A helical minibinder against a NifU C-terminal domain

A histidine sat on one helix of the target, a NifU C-terminal domain-containing protein from Myxococcia, at a site that mixed nonpolar side chains with charged ones. None of the binders described here was made or assayed, and their structures and binding effects are all predictions.

Target sequence: MTGDNETRRRLEAALDRLRPGLLRDGGNAELLGVGADGTVKLEMQGACATCPAQAVTLRHAVEPLLREAVPSVSAVVPVSGDPTPLDI

Starting binder, 93 residues: SWRRALRLIEEIIRERRFSPAELRRRVDEALRPAALSYYMAVAEGLGDDPDARRIFDAAVRAYMAGEAGDNRGAVRAFRELRRLVRRFVRRHP

Folding the sequences together gives this model.
């Protein structure tokens, strides 16, 4: 219980460091949850869920920063409102 | 940091030839410090410099070249990225 709250707090603080750049590009990311296996689910907001710019943001900025804040993070999984899975 | 990004970019430009898998890995390694430094610069209020967006756009081009296994395209994108980052760092020490 205490560890879950602290983990969420650390992840939120890390995301807040990226927030100015995310908002400038017309997007945002919201933390949905953290699984016991270290999987972080993010709701990606903005114009393009599958564009190369979002891939760069997730792979090269978001994931490394979240792992730095919480080393037990094993994966960062984007979630969209689209019922069709993105990874075909 | 920008200096770490520049060091990794220089290695890619110098070697020029990679298998598709190694190219993707090298691109990935160089783009981490580049993308992080970009976001930190924007958070510090430097996003109004038009070179900030140009840096990010060059990083996206390098990413796409790496995913396509396009060695020449990746080197071209990283040369542009190197030029932009060097200018940006000189302007904002």
């Amino acid at each position: 219980m205490t560890g879950d709250n602290e983990t969420r707090r650390r992840l939120e603080a890390a995301l807040d460091r990226l927030r100015p750049g995310l908002l400038r590009d017309g997007g945002n990311a919201e933390l949905l949850g953290v699984g016991a296996d270290g999987t972080v689910k993010l709701e990606m907001q903005g114009a393009c869920a599958t564009c190369p710019a979002q891939a760069v943001t997730l792979r090269h900025a978001v994931e490394p920063l979240l792992r730095e804040a919480v080393p037990s993070v094993s994966a960062v999984v984007p979630v969209s409102g689209d019922p069709t899975p993105l990874d075909i | 940091s920008w200096r770490r990004a520049l060091r990794l970019i220089e290695e890619i430009i110098r070697e020029r030839r990679f298998s598709p898998a190694e190219l993707r890995r090298r691109v990935d390694e160089a783009l981490r410090p580049a993308a992080l430094s970009y976001y930190m610069a924007v958070a510090e209020g430097l996003g109004d410099d038009p070179d900030a967006r140009r840096i990010f756009d060059a990083a996206v081009r390098a990413y796409m070249a790496g995913e396509a296994g396009d060695n020449r395209g990746a080197v071209r994108a990283f040369r542009e990225l190197r030029r932009l980052v060097r200018r940006f760092v000189r302007r904002h020490p």

The binder's second and third helices lay across that histidine, H60, and its surroundings. Each mutant was built on the best design so far, called the parent, and compared with it. Changes were always made in the binder.

The first mutant carried Y63D, in the third helix, where tyrosine had rested on the target's A55, V56 and H60. In its presence, predicted binding was diminished. Aspartate still touched V56, and formed a salt bridge with R59 and a hydrogen bond to H60, but left A55. Binder D28 also lost its hydrogen bond to H60. The new polar contacts probably could not repay the loss of the ring.

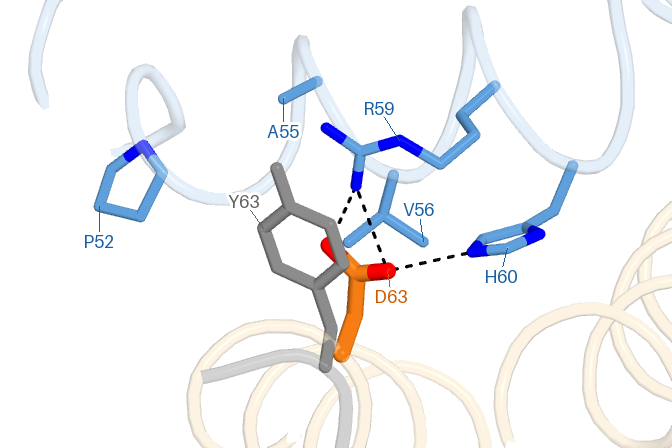
Y63D beside target P52, A55, V56, R59 and H60, with the old side chain gray, the new one orange and target residues blue. Each close-up shows one of several predicted models, with close polar atoms joined by dashes; some don't hold up in repeat predictions, and the text doesn't count them.

L31A and A35L altered two second-helix residues that both lay against target H60. Introduced together, they produced a large loss in predicted binding. Both still touched H60 and the new leucine reached target V56, but binder Y63 came away from H60 and binder F56 from V56. A thinner side chain at 31, crowding at 35, or both could have been responsible.

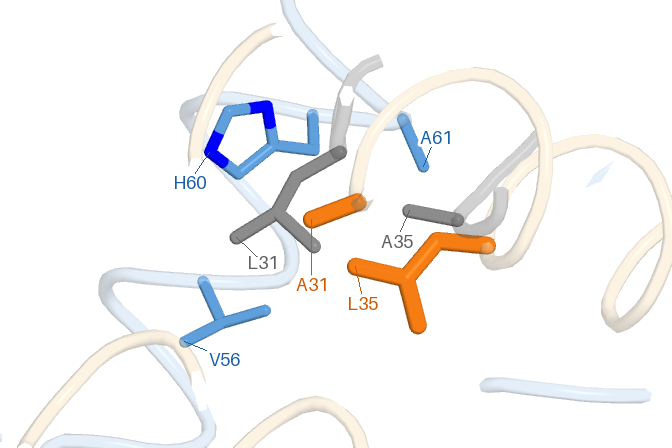
L31A and A35L with target V56, H60 and A61.

A35Y was paired with V60L, replacing the alanine on target H60 and a third-helix valine on target P52, A53 and V56. The computed verdict on binding was much worse. Tyrosine touched V56 and H60, while leucine kept only P52 and A53. Binder F56 and Y63 lost the same contacts as before, suggesting that the added bulk disturbed neighboring residues.

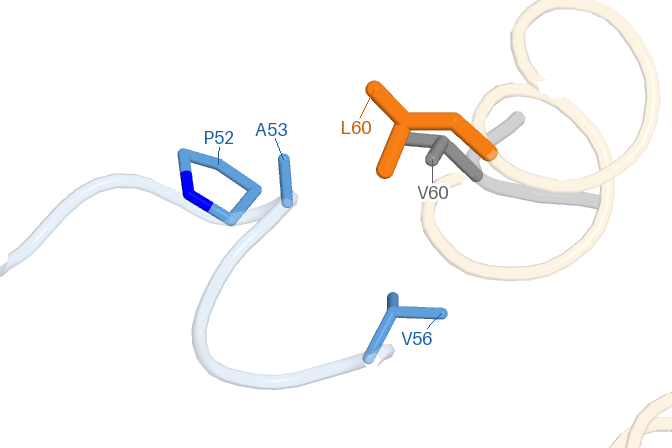
V60L with target P52, A53 and V56.

D48S and F56I replaced a loop aspartate paired with target R24 and a third-helix phenylalanine lying on target A53 and V56. According to the prediction, this binder was far worse at holding the target. Serine found no stable partner, isoleucine only grazed A53, and binder R53 lost its salt bridge to target D25. Nonpolar packing and charge pairing had gone together, so their shares could not be separated.

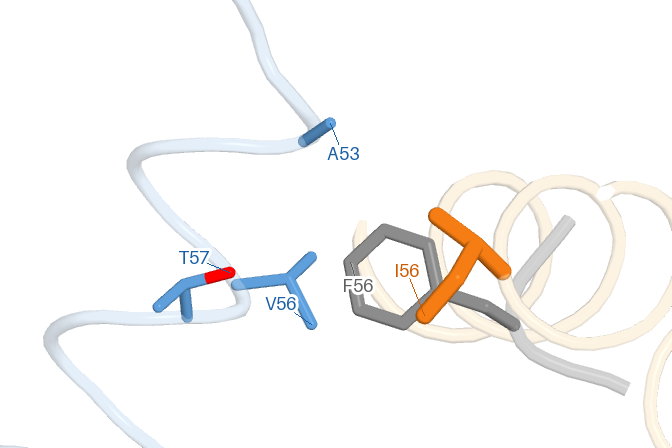
F56I with target A53, V56 and T57.

G47S, in the loop, and A59V, in the third helix, enlarged residues that had only brushed target R24 and V56, respectively. With both present, modelled binding weakened. Serine lay against R24 with a backbone hydrogen bond, while valine added little. Target R24 lost its pairing with binder D48 and approached the like-charged binder R53, an exchange that may have been costly.

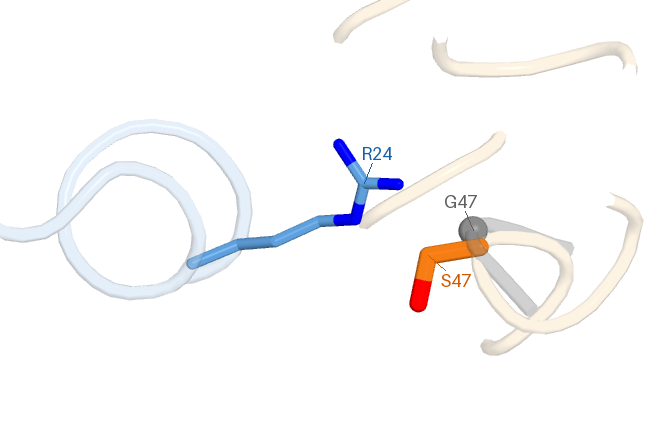
G47S with target R24.

L31Q changed only the leucine resting on target H60. It produced a large predicted loss of binding. Glutamine both touched the histidine and hydrogen-bonded to it, but binder Y63 lost contact with that ring. Leucine's branched, nonpolar surface seemed to be worth more here than a hydrogen bond.

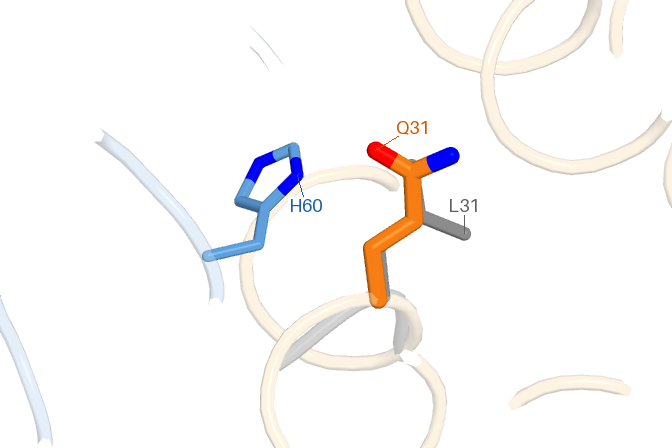
L31Q with target H60.

R32V replaced a second-helix arginine that lay across target H60 and P64. The predicted verdict was improved binding, and this mutant became the parent. Valine touched the same two residues, so the contacts alone did not explain the gain. A compact nonpolar group may have suited these rings better than a flexible, charged chain.

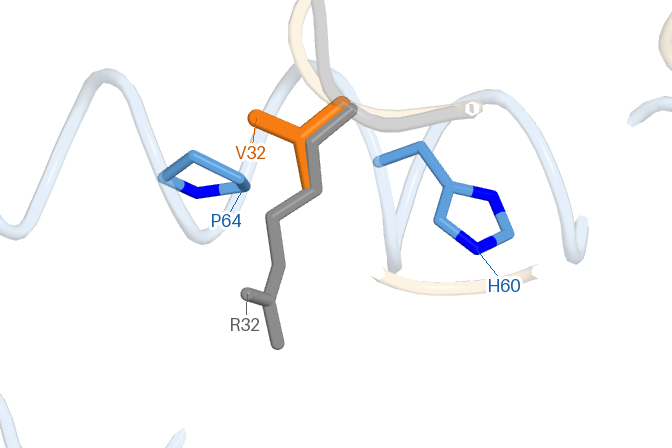
R32V with target H60 and P64.

A35V and Y38R, both in the second helix, replaced the alanine on target H60 and a tyrosine that scarcely reached target D25. According to the model, the binder held the target better, and both changes were carried forward. Valine contacted target V56 as well as H60, without the losses nearby that had accompanied leucine or tyrosine, and arginine formed a salt bridge with D25. Either the snug fit or the new charge pair could have supplied the gain.

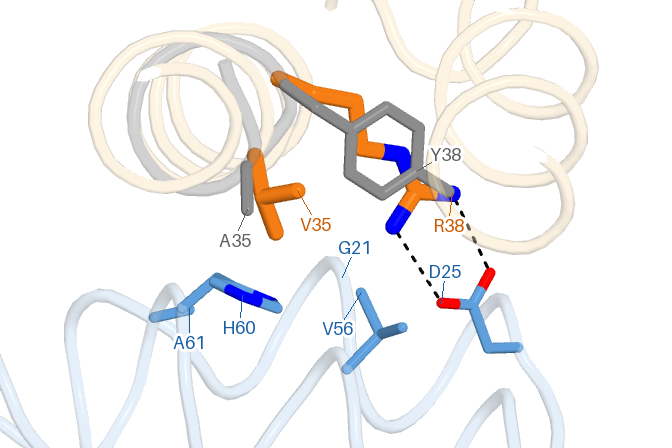
A35V and Y38R with target G21, D25, V56, H60 and A61.

D48N removed the charge from the loop residue paired with target R24. In its presence, predicted binding appeared essentially unaffected, and the parent was retained. Asparagine hydrogen-bonded to R24, which suggested that a neutral polar partner sufficed.

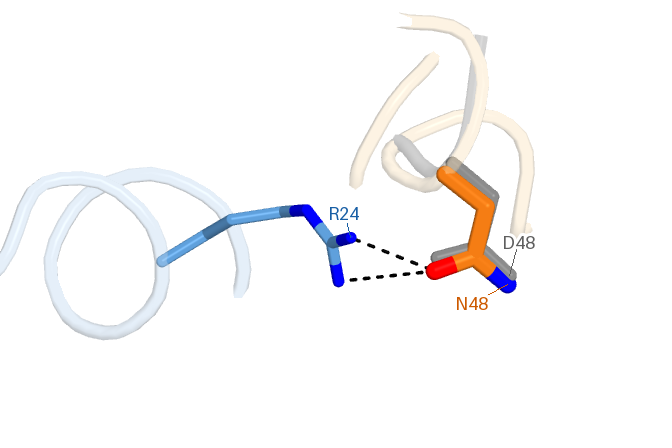
D48N with target R24.

Y39F took the hydroxyl from a second-helix tyrosine that sat among target L18, G21, L22, T57 and A61 and hydrogen-bonded to T57. It produced little net change in computed binding and was not kept. Phenylalanine retained all those neighbors except T57, although binder R53 lost its bridge to target D25. The ring apparently mattered more than the hydroxyl.

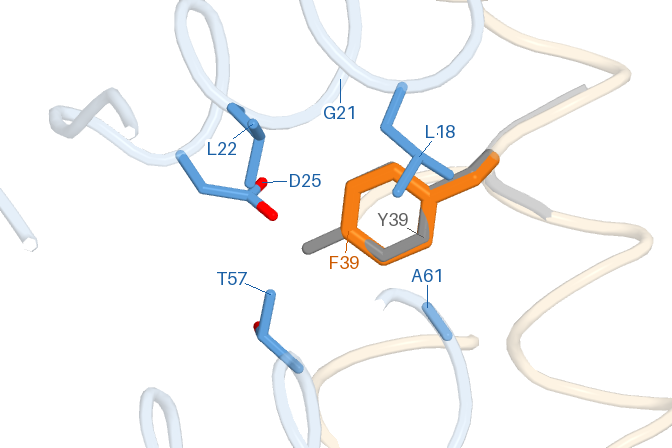
Y39F with target L18, G21, L22, D25, T57 and A61.

R53K and Y63F, in the third helix, altered an arginine paired with target D25 and the tyrosine on target A55, V56 and H60. The predicted verdict was roughly steady binding, so the parent stood. Lysine touched D25 without a salt bridge, while phenylalanine kept the tyrosine's contacts and added target R59. Binder R38 may have met the need of D25 for a counter-charge, and the preserved ring probably explained the contrast with Y63D.

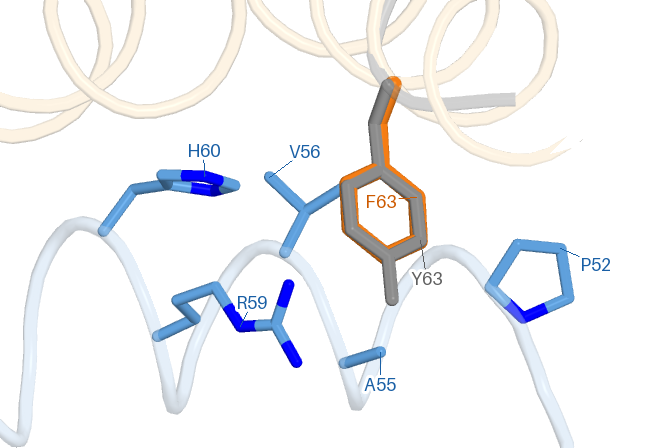
Y63F with target P52, A55, V56, R59 and H60.

D28N and D48E changed two aspartates. In this parent, the first, in the second helix, paired with target R59 and hydrogen-bonded to H60, and the second paired with target R24. The prediction made the mutant about as good at holding the target, and it was set aside. Asparagine kept the hydrogen bond and still touched R59, while glutamate preserved the bridge to R24. The charge at 28 thus seemed dispensable.

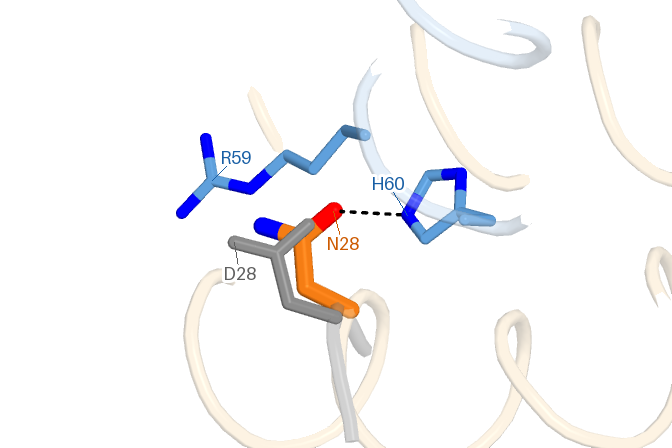
D28N with target R59 and H60.

L31N returned to the leucine on target H60. In its presence, predicted binding fell sharply. The complex could not be modelled reliably, leaving no new contacts to interpret. As with glutamine, the likely cost was a polar amide where nonpolar cover was needed.

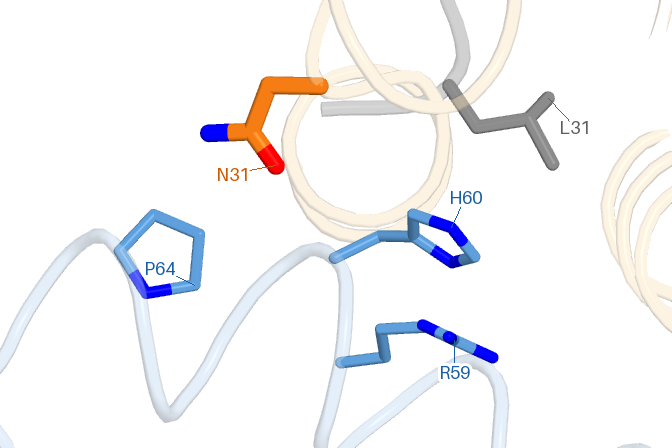
L31N laid onto the parent's pose, with target R59, H60 and P64.

V32Y and Y39S replaced the valine on target H60 and P64 and the tyrosine seated among target L18, G21, L22, T57 and A61. Together they produced a large loss in expected binding. The binder's placement was again uncertain. Serine would presumably have left the tyrosine's pocket mostly empty, but a bulky ring at 32 may also have contributed.

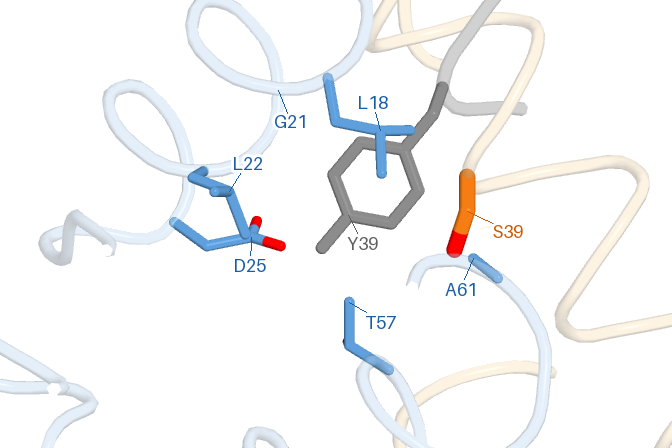
Y39S with target L18, G21, L22, D25, T57 and A61.

Y39W put a larger ring in place of that same pocket-filling tyrosine. The modelled verdict was much poorer binding. Tryptophan touched target L18, G21, L22 and T57 but lost A61 and the hydrogen bond. Binder M40 gained target L18, while binder V42 left P20 and binder E67 lost its bridge to R59. Since phenylalanine had been tolerated, the indole was probably too large and shifted the binder.

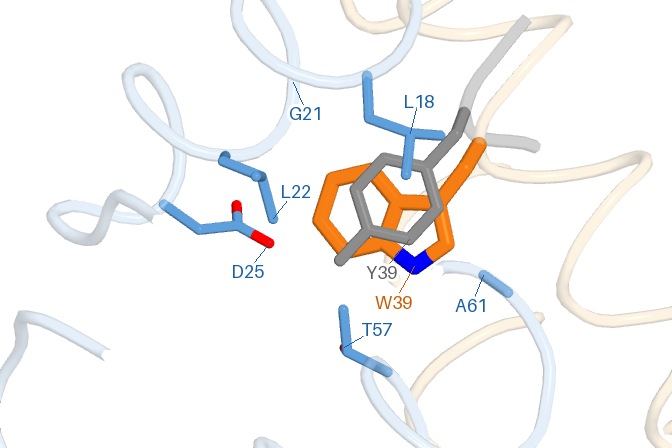
Y39W with target L18, G21, L22, D25, T57 and A61.

R38I and F56E replaced the arginine paired with target D25 and the phenylalanine on target A53 and V56. According to the prediction, the binder held the target less well. Isoleucine made no lasting contact, and glutamate sat near the like-charged D25. Binder Y39 gained a hydrogen bond to D25, but binder D48 lost its bridge to R24. Charge repulsion and lost aromatic packing were both plausible causes.

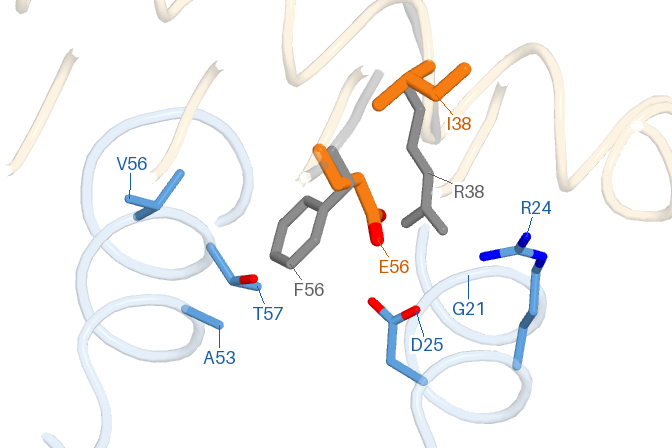
R38I and F56E with target G21, R24, D25, A53, V56 and T57.

A43F was combined with D48E, changing a second-helix alanine on target P20 and the loop aspartate paired with target R24. In their presence, predicted binding stayed about level, and neither was kept. Phenylalanine reached target R17 as well as P20, while glutamate hardly met R24. This edge of the site seemed to have room for bulk, though a small gain could have masked a small loss.

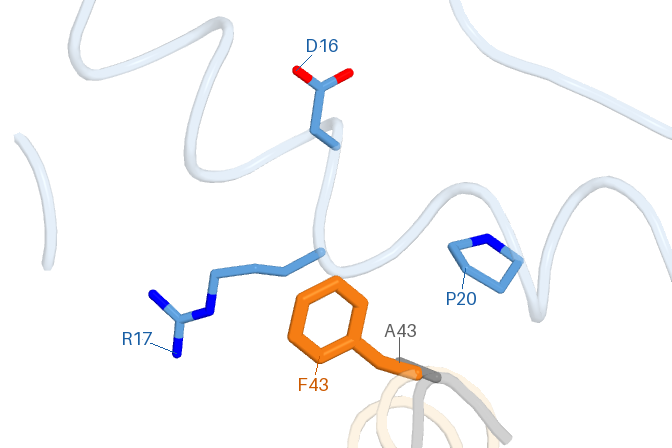
A43F with target D16, R17 and P20.

The best design overall carried R32V, A35V and Y38R, and was predicted to bind far better than the starting binder, with a confidently modelled interface.

Final binder: SWRRALRLIEEIIRERRFSPAELRRRVDEALVPAVLSRYMAVAEGLGDDPDARRIFDAAVRAYMAGEAGDNRGAVRAFRELRRLVRRFVRRHP

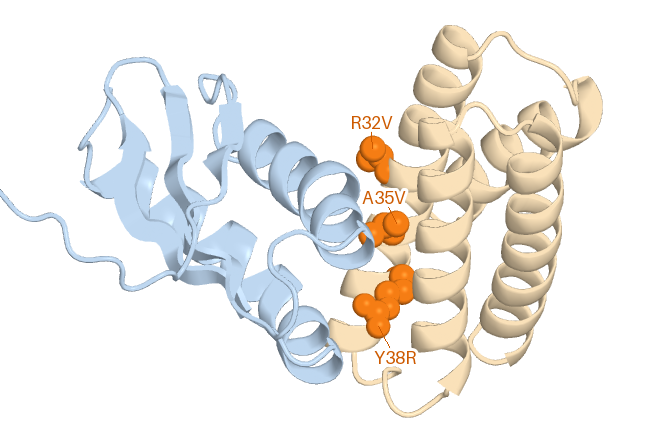
The final complex, with the target pale blue, the binder pale orange and side chains differing from the start as orange spheres.

The predictions favored a binder that covered target H60 and the adjacent V56 and P64 with nonpolar side chains of modest size: leucine at 31 and valine at 32 and 35. They also favored a six-membered aromatic ring at 39, in the pocket by target L18, G21, L22 and A61, and another at 63, over A55, V56 and H60. Phenylalanine at 56 and arginine at 38, facing target D25, belonged to the best design, although neither was varied alone. The charges at binder 28, 48 and 53 appeared more forgiving of conservative replacement. The predictions argued against polar residues at 31, tryptophan at 39 and aspartate at 63. On the less direct evidence of paired changes, they also disfavored large side chains at 35, loss of the ring at 39 or 56, and negative charge beside target D25.